The target is an MPN domain-containing protein from Alphaproteobacteria, possibly a single domain of it. Its binding site consists of a β-strand and the helices and loops around it.

Target sequence: MTKGEMGPAANPPHYLGHRERLRDRFRKGGADALGEYELLELILFRAMPRRDVKPLAKALIARFGSFAEVVSARPERLREIEGLGDAAIVELKIIEATAKCLAKSGIEKRPSLSSFGAVVDYCRTAMAFLDHEEFRVLFLDKKNHLIADEVQGVGTVDHAPVYPHEIMRRALELSARAIILVHDHA

Starting minibinder sequence: SRKIDAVMIDFSKLDLEKMGPDFAVNLRKVMEEIFKDLSEEEIENLSLEEFLELSIEAIEKLYEEAKRRQ

Backbone model:
């Protein structure tokens, strides 16, 4: 806990302070608070409890290109990385397996919006605890299943024009057939 | 509780190329046009396809009105 204004007599190893700060950032801001190599550090902590894993995490990103490519890499290729043992490789493959499980589950659980009332109910649930107004875009597939829900603006955006051409690029990336433009009011 | 304004656009049913890159949608005006002749019960029970049809009709009507004033 780096919030300790502890004196020099309680001086923990440097890697323990770093790990705790990184975990705290993840607790407070989730994955968006971290770079990809920092997310790898969190994973490697479990397999490598007593060393600085930052150089290894960076080497993995450099070799394979991205977090997704690292966890997807064949074990034989991962073994080529100096310092990456079997325990660490297993942790990376567990992450890949859980991501596949979640992706499969998410596909089966996509909200289907059948009516204007259903759209309103979804929005009220999604925004129930916000303390501010938002402008959002909901992206729908050809079966009117919700593909994505993205915030476009925050605060008092009432009466602001919306330019559908500006949203179209994102819709094409998602293969969305339709969008719903939504503004909530306090 | 929270008031929700919403408009639906289907890219296959609205000719954005005709309307040009400067075309803008005023969400509140479109919602007012969609619901002006509907009761609260009728609004709550709109199917998504009905909501889409009304949204497209409202957007096209407002676009044509703006074009005529040029």
């Amino acid at each position: 806990m780096t919030k300790g204004e502890m004196g020099p007599a309680a001086n923990p190893p440097h890697y323990l302070g770093h790990r705790e700060r990184l975990r705290d950032r993840f607790r407070k801001g989730g994955a968006d608070a971290l770079g990809e190599y920092e997310l790898l550090e969190l994973i490697l902590f479990r397999a490598m409890p007593r060393r600085d894993v930052k150089p290894l995490a960076k080497a993995l990103i450099a070799r394979f290109g991205s977090f997704a490519e690292v966890v997807s890499a064949r074990p034989e290729r991962l073994r080529e990385i100096e310092g990456l043992g079997d325990a660490a490789i297993v942790e990376l493959k567990i992450i890949e397996a859980t991501a596949k499980c979640l992706a499969k589950s998410g596909i089966e659980k996509r909200p289907s919006l059948s009516s204007f009332g259903a759209v309103v109910d979804y929005c009220r649930t999604a925004m129930a605890f916000l303390d501010h107004e938002e402008f959002r875009v909901l992206f729908l597939d050809k079966k009117n299943h919700l593909i994505a829900d993205e915030v476009q603006g925050v605060g008092t955006v009432d009466h602001a024009p919306v330019y559908p051409h500006e949203i179209m690029r994102r819709a094409l990336e998602l293969s969305a057939r339709a969008i719903i433009l939504v503004h909530d009011h306090a | 509780s929270r008031k929700i304004d919403a408009v639906m656009i289907d890219f296959s049913k609205l000719d954005l190329e005709k309307m040009g890159p400067d075309f803008a949608v005023n969400l509140r005006k479109v919602m007012e046009e969609i619901f002006k002749d509907l009761s609260e019960e009728e609004i709550e029970n709109l199917s998504l396809e009905e909501f889409l049809e009304l949204s497209i009709e409202a957007i096209e009507k407002l676009y044509e009105e703006a074009k005529r004033r040029q």

The binder's strand pairs with the target's along Ile179, Leu181, His183 and His185. The following binder loop lies against target Pro164, His165 and Met168, and the binder's helices reach target Phe116. The binder has 70 residues, so every higher number belongs to the target. All structures and binding effects here are computed rather than measured, and may be mistaken.

The first variant carries p.Val7Tyr. Binder Val7 sits in the strand and forms a backbone hydrogen bond with target Leu181. The mutation is predicted to render the binder far less sticky than the starting design. No reliable pose emerges, but a bulky aromatic ring may crowd the paired strands.

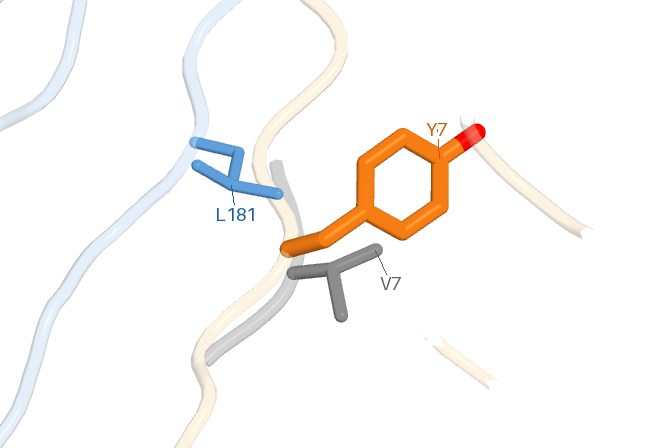
The p.Val7Tyr site beside target Leu181, with the old side chain in gray, the new one in orange and the target in blue. Here and below, any dashes link polar atoms that lie close in one sampled model; the text counts only contacts that most of the models share.

Consider p.Arg28Val + p.Phe35Tyr + p.Leu46Phe + p.Glu49Gln. Binder Arg28 forms a salt bridge with target Asp158 and contacts His159 and His185. Phe35 and the Leu46 backbone meet target Phe116, while Glu49 has no stable partner. Relative to the starting design, predicted affinity is greatly lowered. The binder cannot be placed reliably, and no single mutation can be blamed.

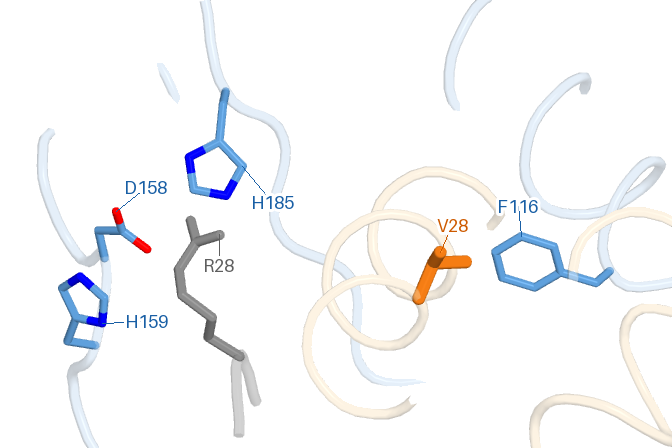
The p.Arg28Val site, overlaid on the earlier pose, with target Phe116, Asp158, His159 and His185.

The mutation p.Met8Arg replaces a strand residue that rests against target Ile180. According to the prediction, this variant binds far worse than the starting design. Its placement is uncertain, though putting a charge against a hydrophobic side chain probably costs hydration with little in return.

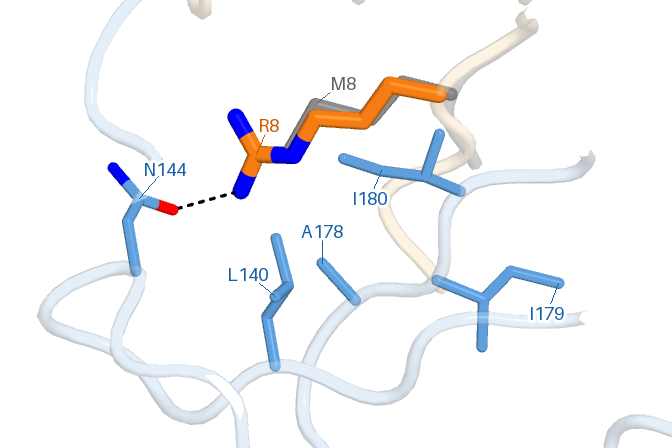
The p.Met8Arg site with target Leu140, Asn144, Ala178, Ile179 and Ile180.

In p.Asp5Ser, the original strand residue pairs with the backbone of target His183 and both hydrogen-bonds to and lies against His185. In comparison to the starting design, the variant shows a loss of predicted affinity. Serine keeps the hydrogen bonds but loses the packing on His185, which may outweigh a new contact between binder Leu27 and target Val182.

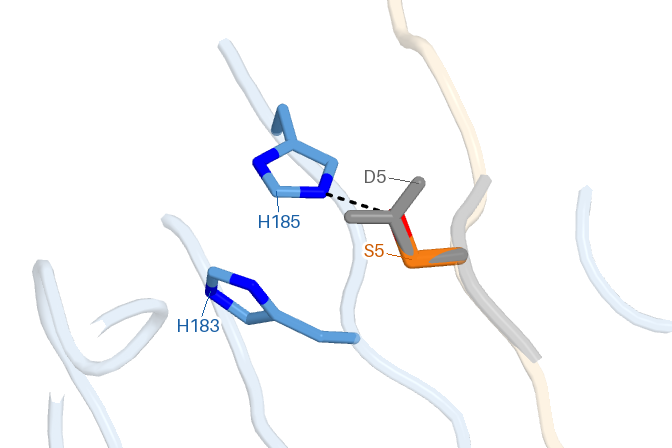
The p.Asp5Ser site with target His183 and His185.

The next variant is p.Arg2Val + p.Ile4Met + p.Ala6Asn + p.Leu27Phe. Binder Arg2 forms a salt bridge with target Asp184, Ile4 touches Cys123 and Asp184, Ala6 grazes Phe116, and Leu27 meets Phe135 and Leu181. In the model, the combination seems to diminish affinity sharply. No dependable pose results; the lost charge and the larger side chains at positions 6 and 27 are all possible causes.

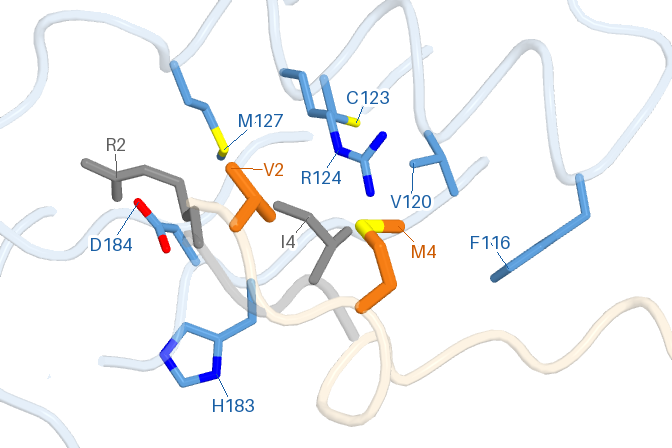
The p.Ile4Met and p.Arg2Val sites with target residues including Cys123, Arg124 and Asp184.

The mutation p.Arg28Tyr changes only the helical arginine that reaches target Asp158, His159 and His185. It is predicted to make the binder less sticky than the starting design. Tyr28 finds no lasting contact, plausibly because a neutral, rigid ring cannot reproduce the reach and charge of arginine.

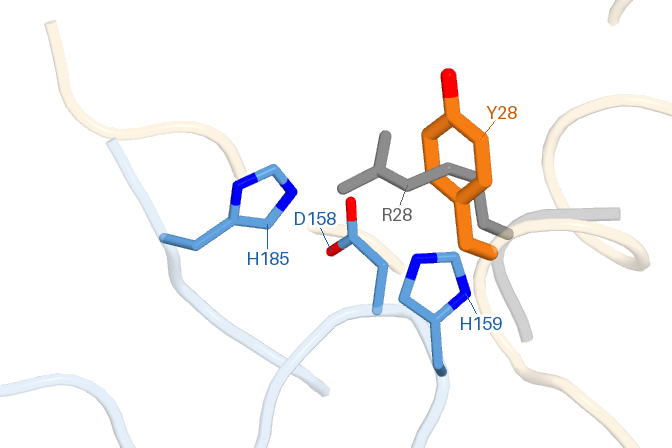
The p.Arg28Tyr site with target Asp158, His159 and His185.

Consider p.Leu16Phe + p.Arg28His + p.Ser47Ala + p.Leu48Ala. Besides that arginine, it alters binder Leu16, which lies on target Pro164, His165 and Met168; Ser47, which skims Ser114 through Phe116; and Leu48, which meets Ser114, Ser115 and Asn144. Computed affinity falls far below that of the starting design. With several patches changed and no trustworthy pose, the cause stays unresolved.

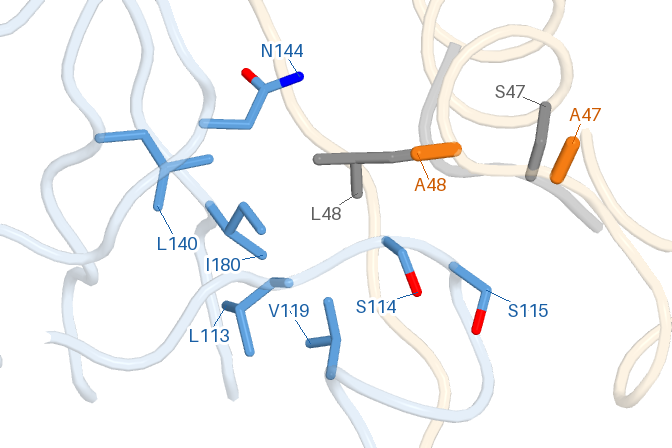
The p.Leu48Ala and p.Ser47Ala sites, overlaid on the earlier pose, with target residues including Ser114, Ser115 and Asn144.

In p.Lys3Ala + p.Ala6Lys + p.Gly20Ala + p.Glu44Leu, the original Lys3 pairs with target His185 and the Gly20 backbone bonds to His165. Ala6 and Glu44 only brush target Phe116 and Gly117, respectively. According to the prediction, this variant binds much worse than the starting design. Its pose is unsettled, but lysine may fit poorly in the hydrophobic surroundings of position 6, or the loop may need glycine's flexibility.

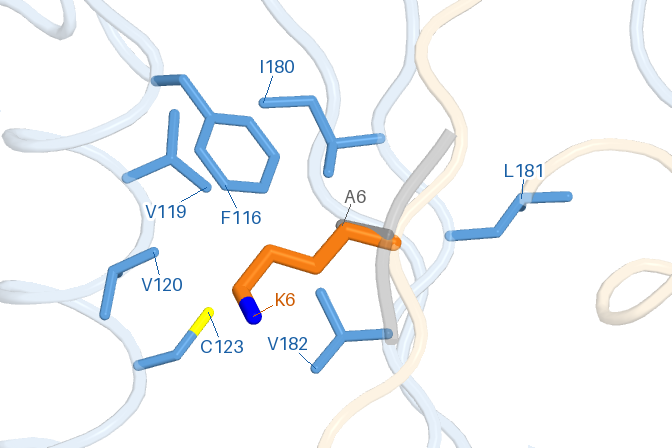
The p.Ala6Lys site with target residues including Phe116, Ile180 and Val182.

The mutation p.Val7Thr returns to the strand position paired with target Leu181. Compared with the starting design, this binder shows a large loss of predicted affinity, and its binding mode is undetermined. Threonine has nearly the shape of valine, so bulk cannot explain both this result and the tyrosine one. Both add a hydroxyl group, which this design may tolerate poorly here.

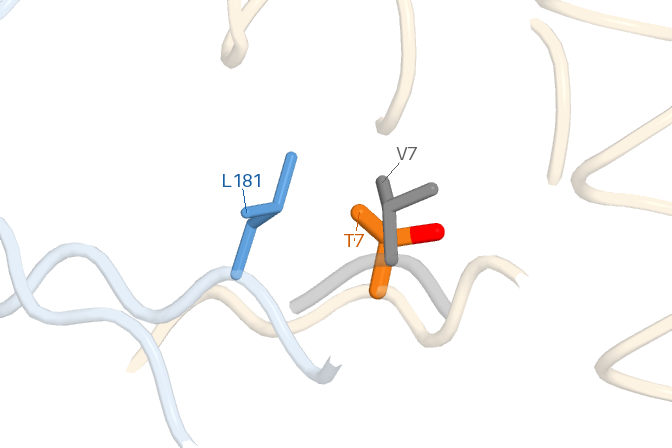
The p.Val7Thr site with target Leu181.

The combination p.Ile4Gln + p.Asp5Ser + p.Leu16Pro + p.Glu44Asp alters strand residues touching target Cys123 and His183 through His185, the loop leucine on Pro164, and a helical residue near Gly117. It seems to diminish modelled affinity greatly relative to the starting design, leaving no credible pose. Serine at position 5 is unfavorable alone, and the other mutations probably add to the loss.

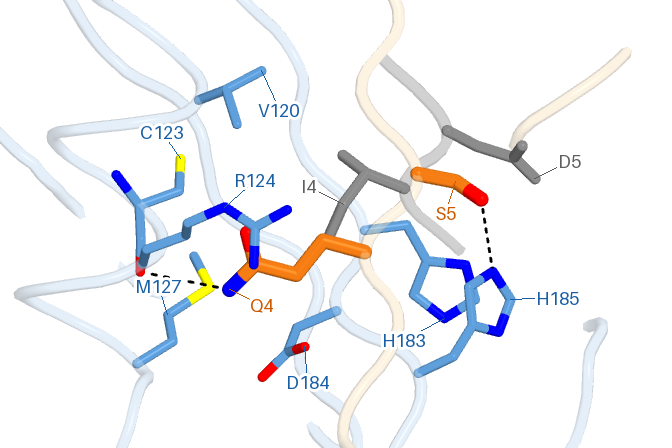
The p.Ile4Gln and p.Asp5Ser sites with target residues including Cys123, Asp184 and His185.

With p.Leu16Asn, only the loop leucine against target Pro164, His165 and Met168 changes. The binder is predicted to become far less sticky than the starting design. Its contacts cannot be assigned, but a polar amide is probably a poor partner for the hydrophobic surfaces of proline and methionine.

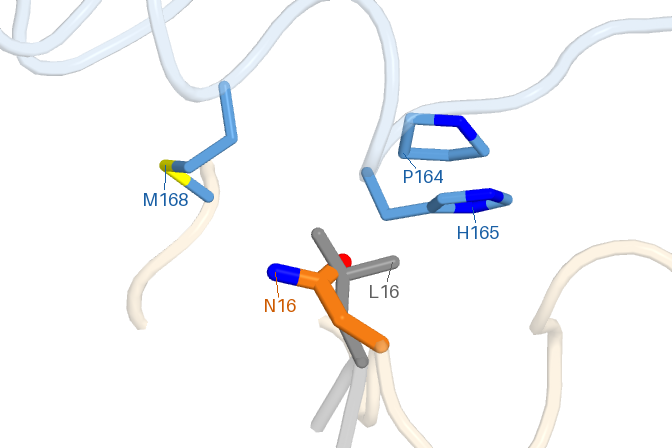
The p.Leu16Asn site with target Pro164, His165 and Met168.

Consider p.Asn26Asp, at a loop position in glancing contact with target His159. Relative to the starting design, predicted affinity is raised, and this variant becomes the best design so far. Asp26 has no persistent partner in this model, and binder Met31 loses its contact with target Phe116, so the contacts do not explain the gain.

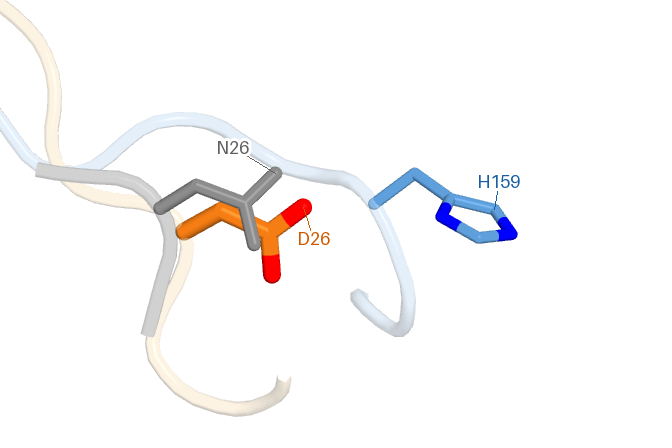
The p.Asn26Asp site with target His159.

On this background comes p.Met19Tyr + p.Leu27Val + p.Phe35Glu + p.Glu44Leu. Binder Met19 has no stable contact, Leu27 touches target Phe135, Val162, Leu181 and Val182, and Phe35 touches Phe116. Glu44 sits near the like charge of target Asp121. According to the prediction, the variant binds better than the best design so far, and all four mutations are carried forward with Asp26.

Leu44 now nestles against target Phe116, Gly117 and Val120 and forms a backbone hydrogen bond with Gly117. The Tyr19 backbone bonds to target His165, Val27 meets Leu181 and His183, and Glu35 makes no lasting contact. Binder Ile4, Ala6 and Asp10 also gain packing. Exchanging charge repulsion for hydrophobic contact at position 44 is an attractive explanation, but it is not isolated, and the same mutation appears in an earlier, unfavorable combination.

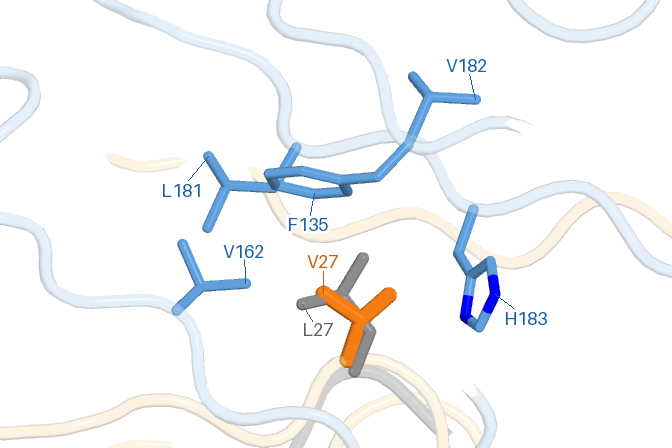
The p.Leu27Val site with target Phe135, Val162, Leu181, Val182 and His183.

In p.Val7Thr + p.Leu16Ile + p.Val27Pro + p.Glu57Arg, both original valines contact target Leu181, Leu16 lies on Pro164 and Met168, and Glu57 has no regular partner. In comparison to the best design so far, the variant shows essentially no change in predicted affinity and is not retained. Ile16 preserves leucine's contacts, Pro27 meets target Phe135 and Leu181, and Thr7 keeps its backbone bond while packing against Leu181. The earlier penalty for threonine therefore appears to depend on the surrounding sequence.

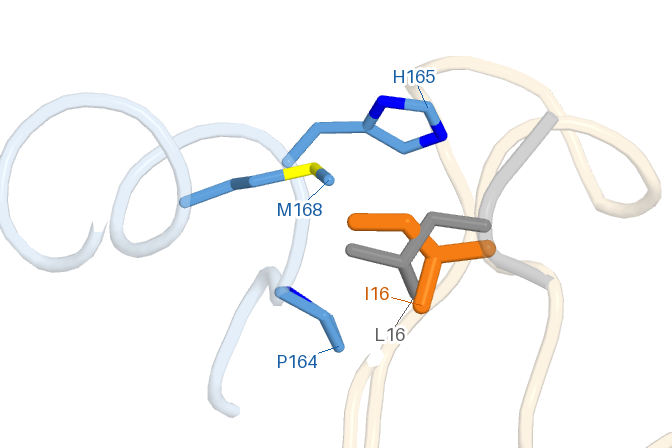
The p.Leu16Ile site, with the old binder overlaid on the new pose, beside target Pro164, His165 and Met168.

The mutation p.Phe51Ile replaces a ring in the binder's third helix that rests on target Phe116. It seems to diminish computed affinity relative to the best design so far. Isoleucine still touches Phe116, so the contacts alone give no reason, although a broad aromatic face may fit better.

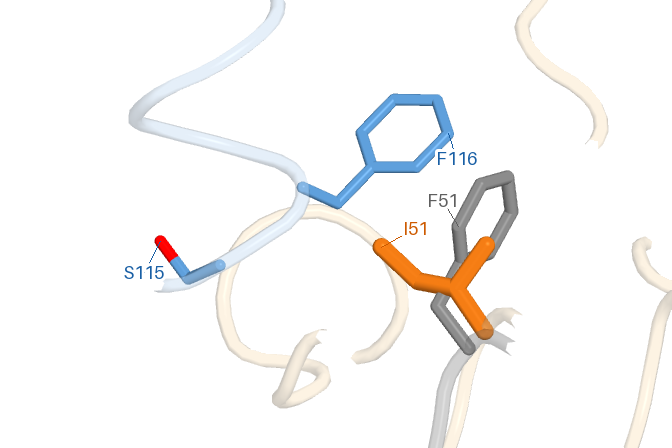
The p.Phe51Ile site with target Ser115 and Phe116.

Next is p.Arg2Lys + p.Ala6Gln + p.Gly20Leu + p.Leu46Lys. Binder Arg2 engages target Arg124, Leu130 and Asp184, Ala6 and Leu46 contact Phe116, and Gly20 bonds to His165. The set is predicted to render the binder far less sticky than the best design so far. Lys2 keeps the salt bridge, Lys46 keeps its backbone bond, and Gln6 adds contacts. However, Lys2 lacks the bond to target Leu130, Leu20 lacks the one to His165, and binder Ile4 and Ile9 lose packing. The larger residues may unsettle the strand and loop.

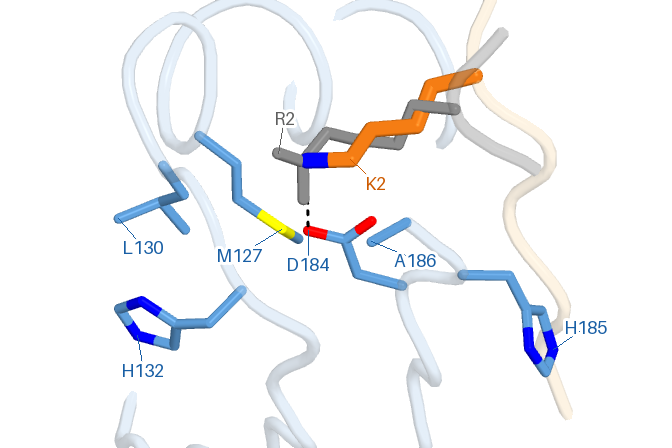
The p.Arg2Lys site with target residues including Leu130, Asp184 and His185.

Consider p.Tyr19Met + p.Asp26Asn + p.Lys29Glu + p.Ile34Leu. In the best design so far, Tyr19 bonds to target His165, Asp26 now bonds to His159, Lys29 grazes His159, and Ile34 has no stable contact. Predicted affinity is neither appreciably raised nor lowered, and the variant is set aside. Both hydrogen bonds disappear, while binder Val7 and Pro21 gain packing on target Leu181 and His165. Either the two reversions cost little here, or other changes compensate.

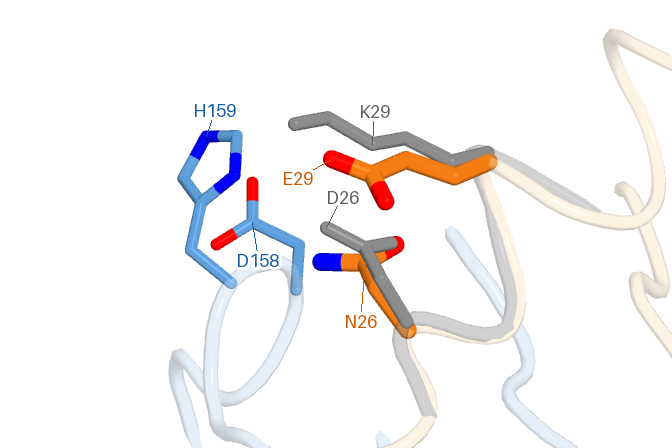
The p.Asp26Asn and p.Lys29Glu sites with target Asp158 and His159.

In p.Ser1Asn + p.Ile4Leu + p.Gly20Asn + p.Ala24Met, the original Ser1 brushes the target's C-terminus, Ile4 touches Val120 and Asp184, Gly20 bonds to His165, and Ala24 meets Tyr163. According to the prediction, this variant binds worse than the best design so far. Leu4 keeps its partners and Met24 shifts to target Pro161. Binder positions 16 and 20 lose their bonds to His165, and Ile9 and Phe23 leave Pro164, suggesting a displaced loop.

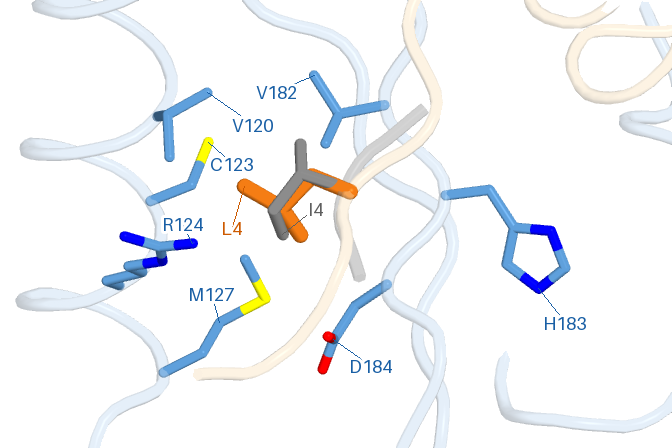
The p.Ile4Leu site with target residues including Val120, Cys123 and Asp184.

The best design overall carries p.Met19Tyr + p.Asn26Asp + p.Leu27Val + p.Phe35Glu + p.Glu44Leu. It is predicted to bind far better than the starting design, and its interface is modelled with confidence.

Final sequence: SRKIDAVMIDFSKLDLEKYGPDFAVDVRKVMEEIEKDLSEEEILNLSLEEFLELSIEAIEKLYEEAKRRQ

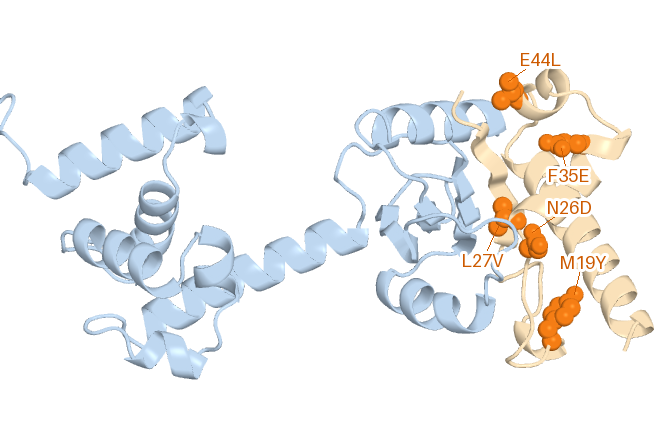
The final complex, with the target in pale blue, the binder in pale orange and the side chains that differ from the start as orange spheres.

For this target, the predictions favor a binder strand that pairs along target Ile179 through His185, with hydrophobic side chains at binder positions 4, 7, 8 and 9. Binder Arg2 and Asp10 flank it with salt bridges to target Asp184 and Arg177, and aspartate is preferred to serine at position 5. Arginine at position 8 and tyrosine at position 7 are disfavored, while threonine at 7 is tolerated only in a changed context.

Around target Pro164 and Met168, the favored designs place binder Phe11 and an aliphatic residue, leucine or isoleucine, at position 16, where asparagine fares badly. Keeping binder Ala6 and Gly20 is prudent, although the evidence comes only from combined mutations. Near target His159, arginine is preferred to tyrosine at binder position 28.

At target Phe116, the predictions favor hydrophobic cover from the binder's helices, with phenylalanine preferred to isoleucine at position 51. The best design also places leucine at position 44, avoiding a negative charge beside target Asp121.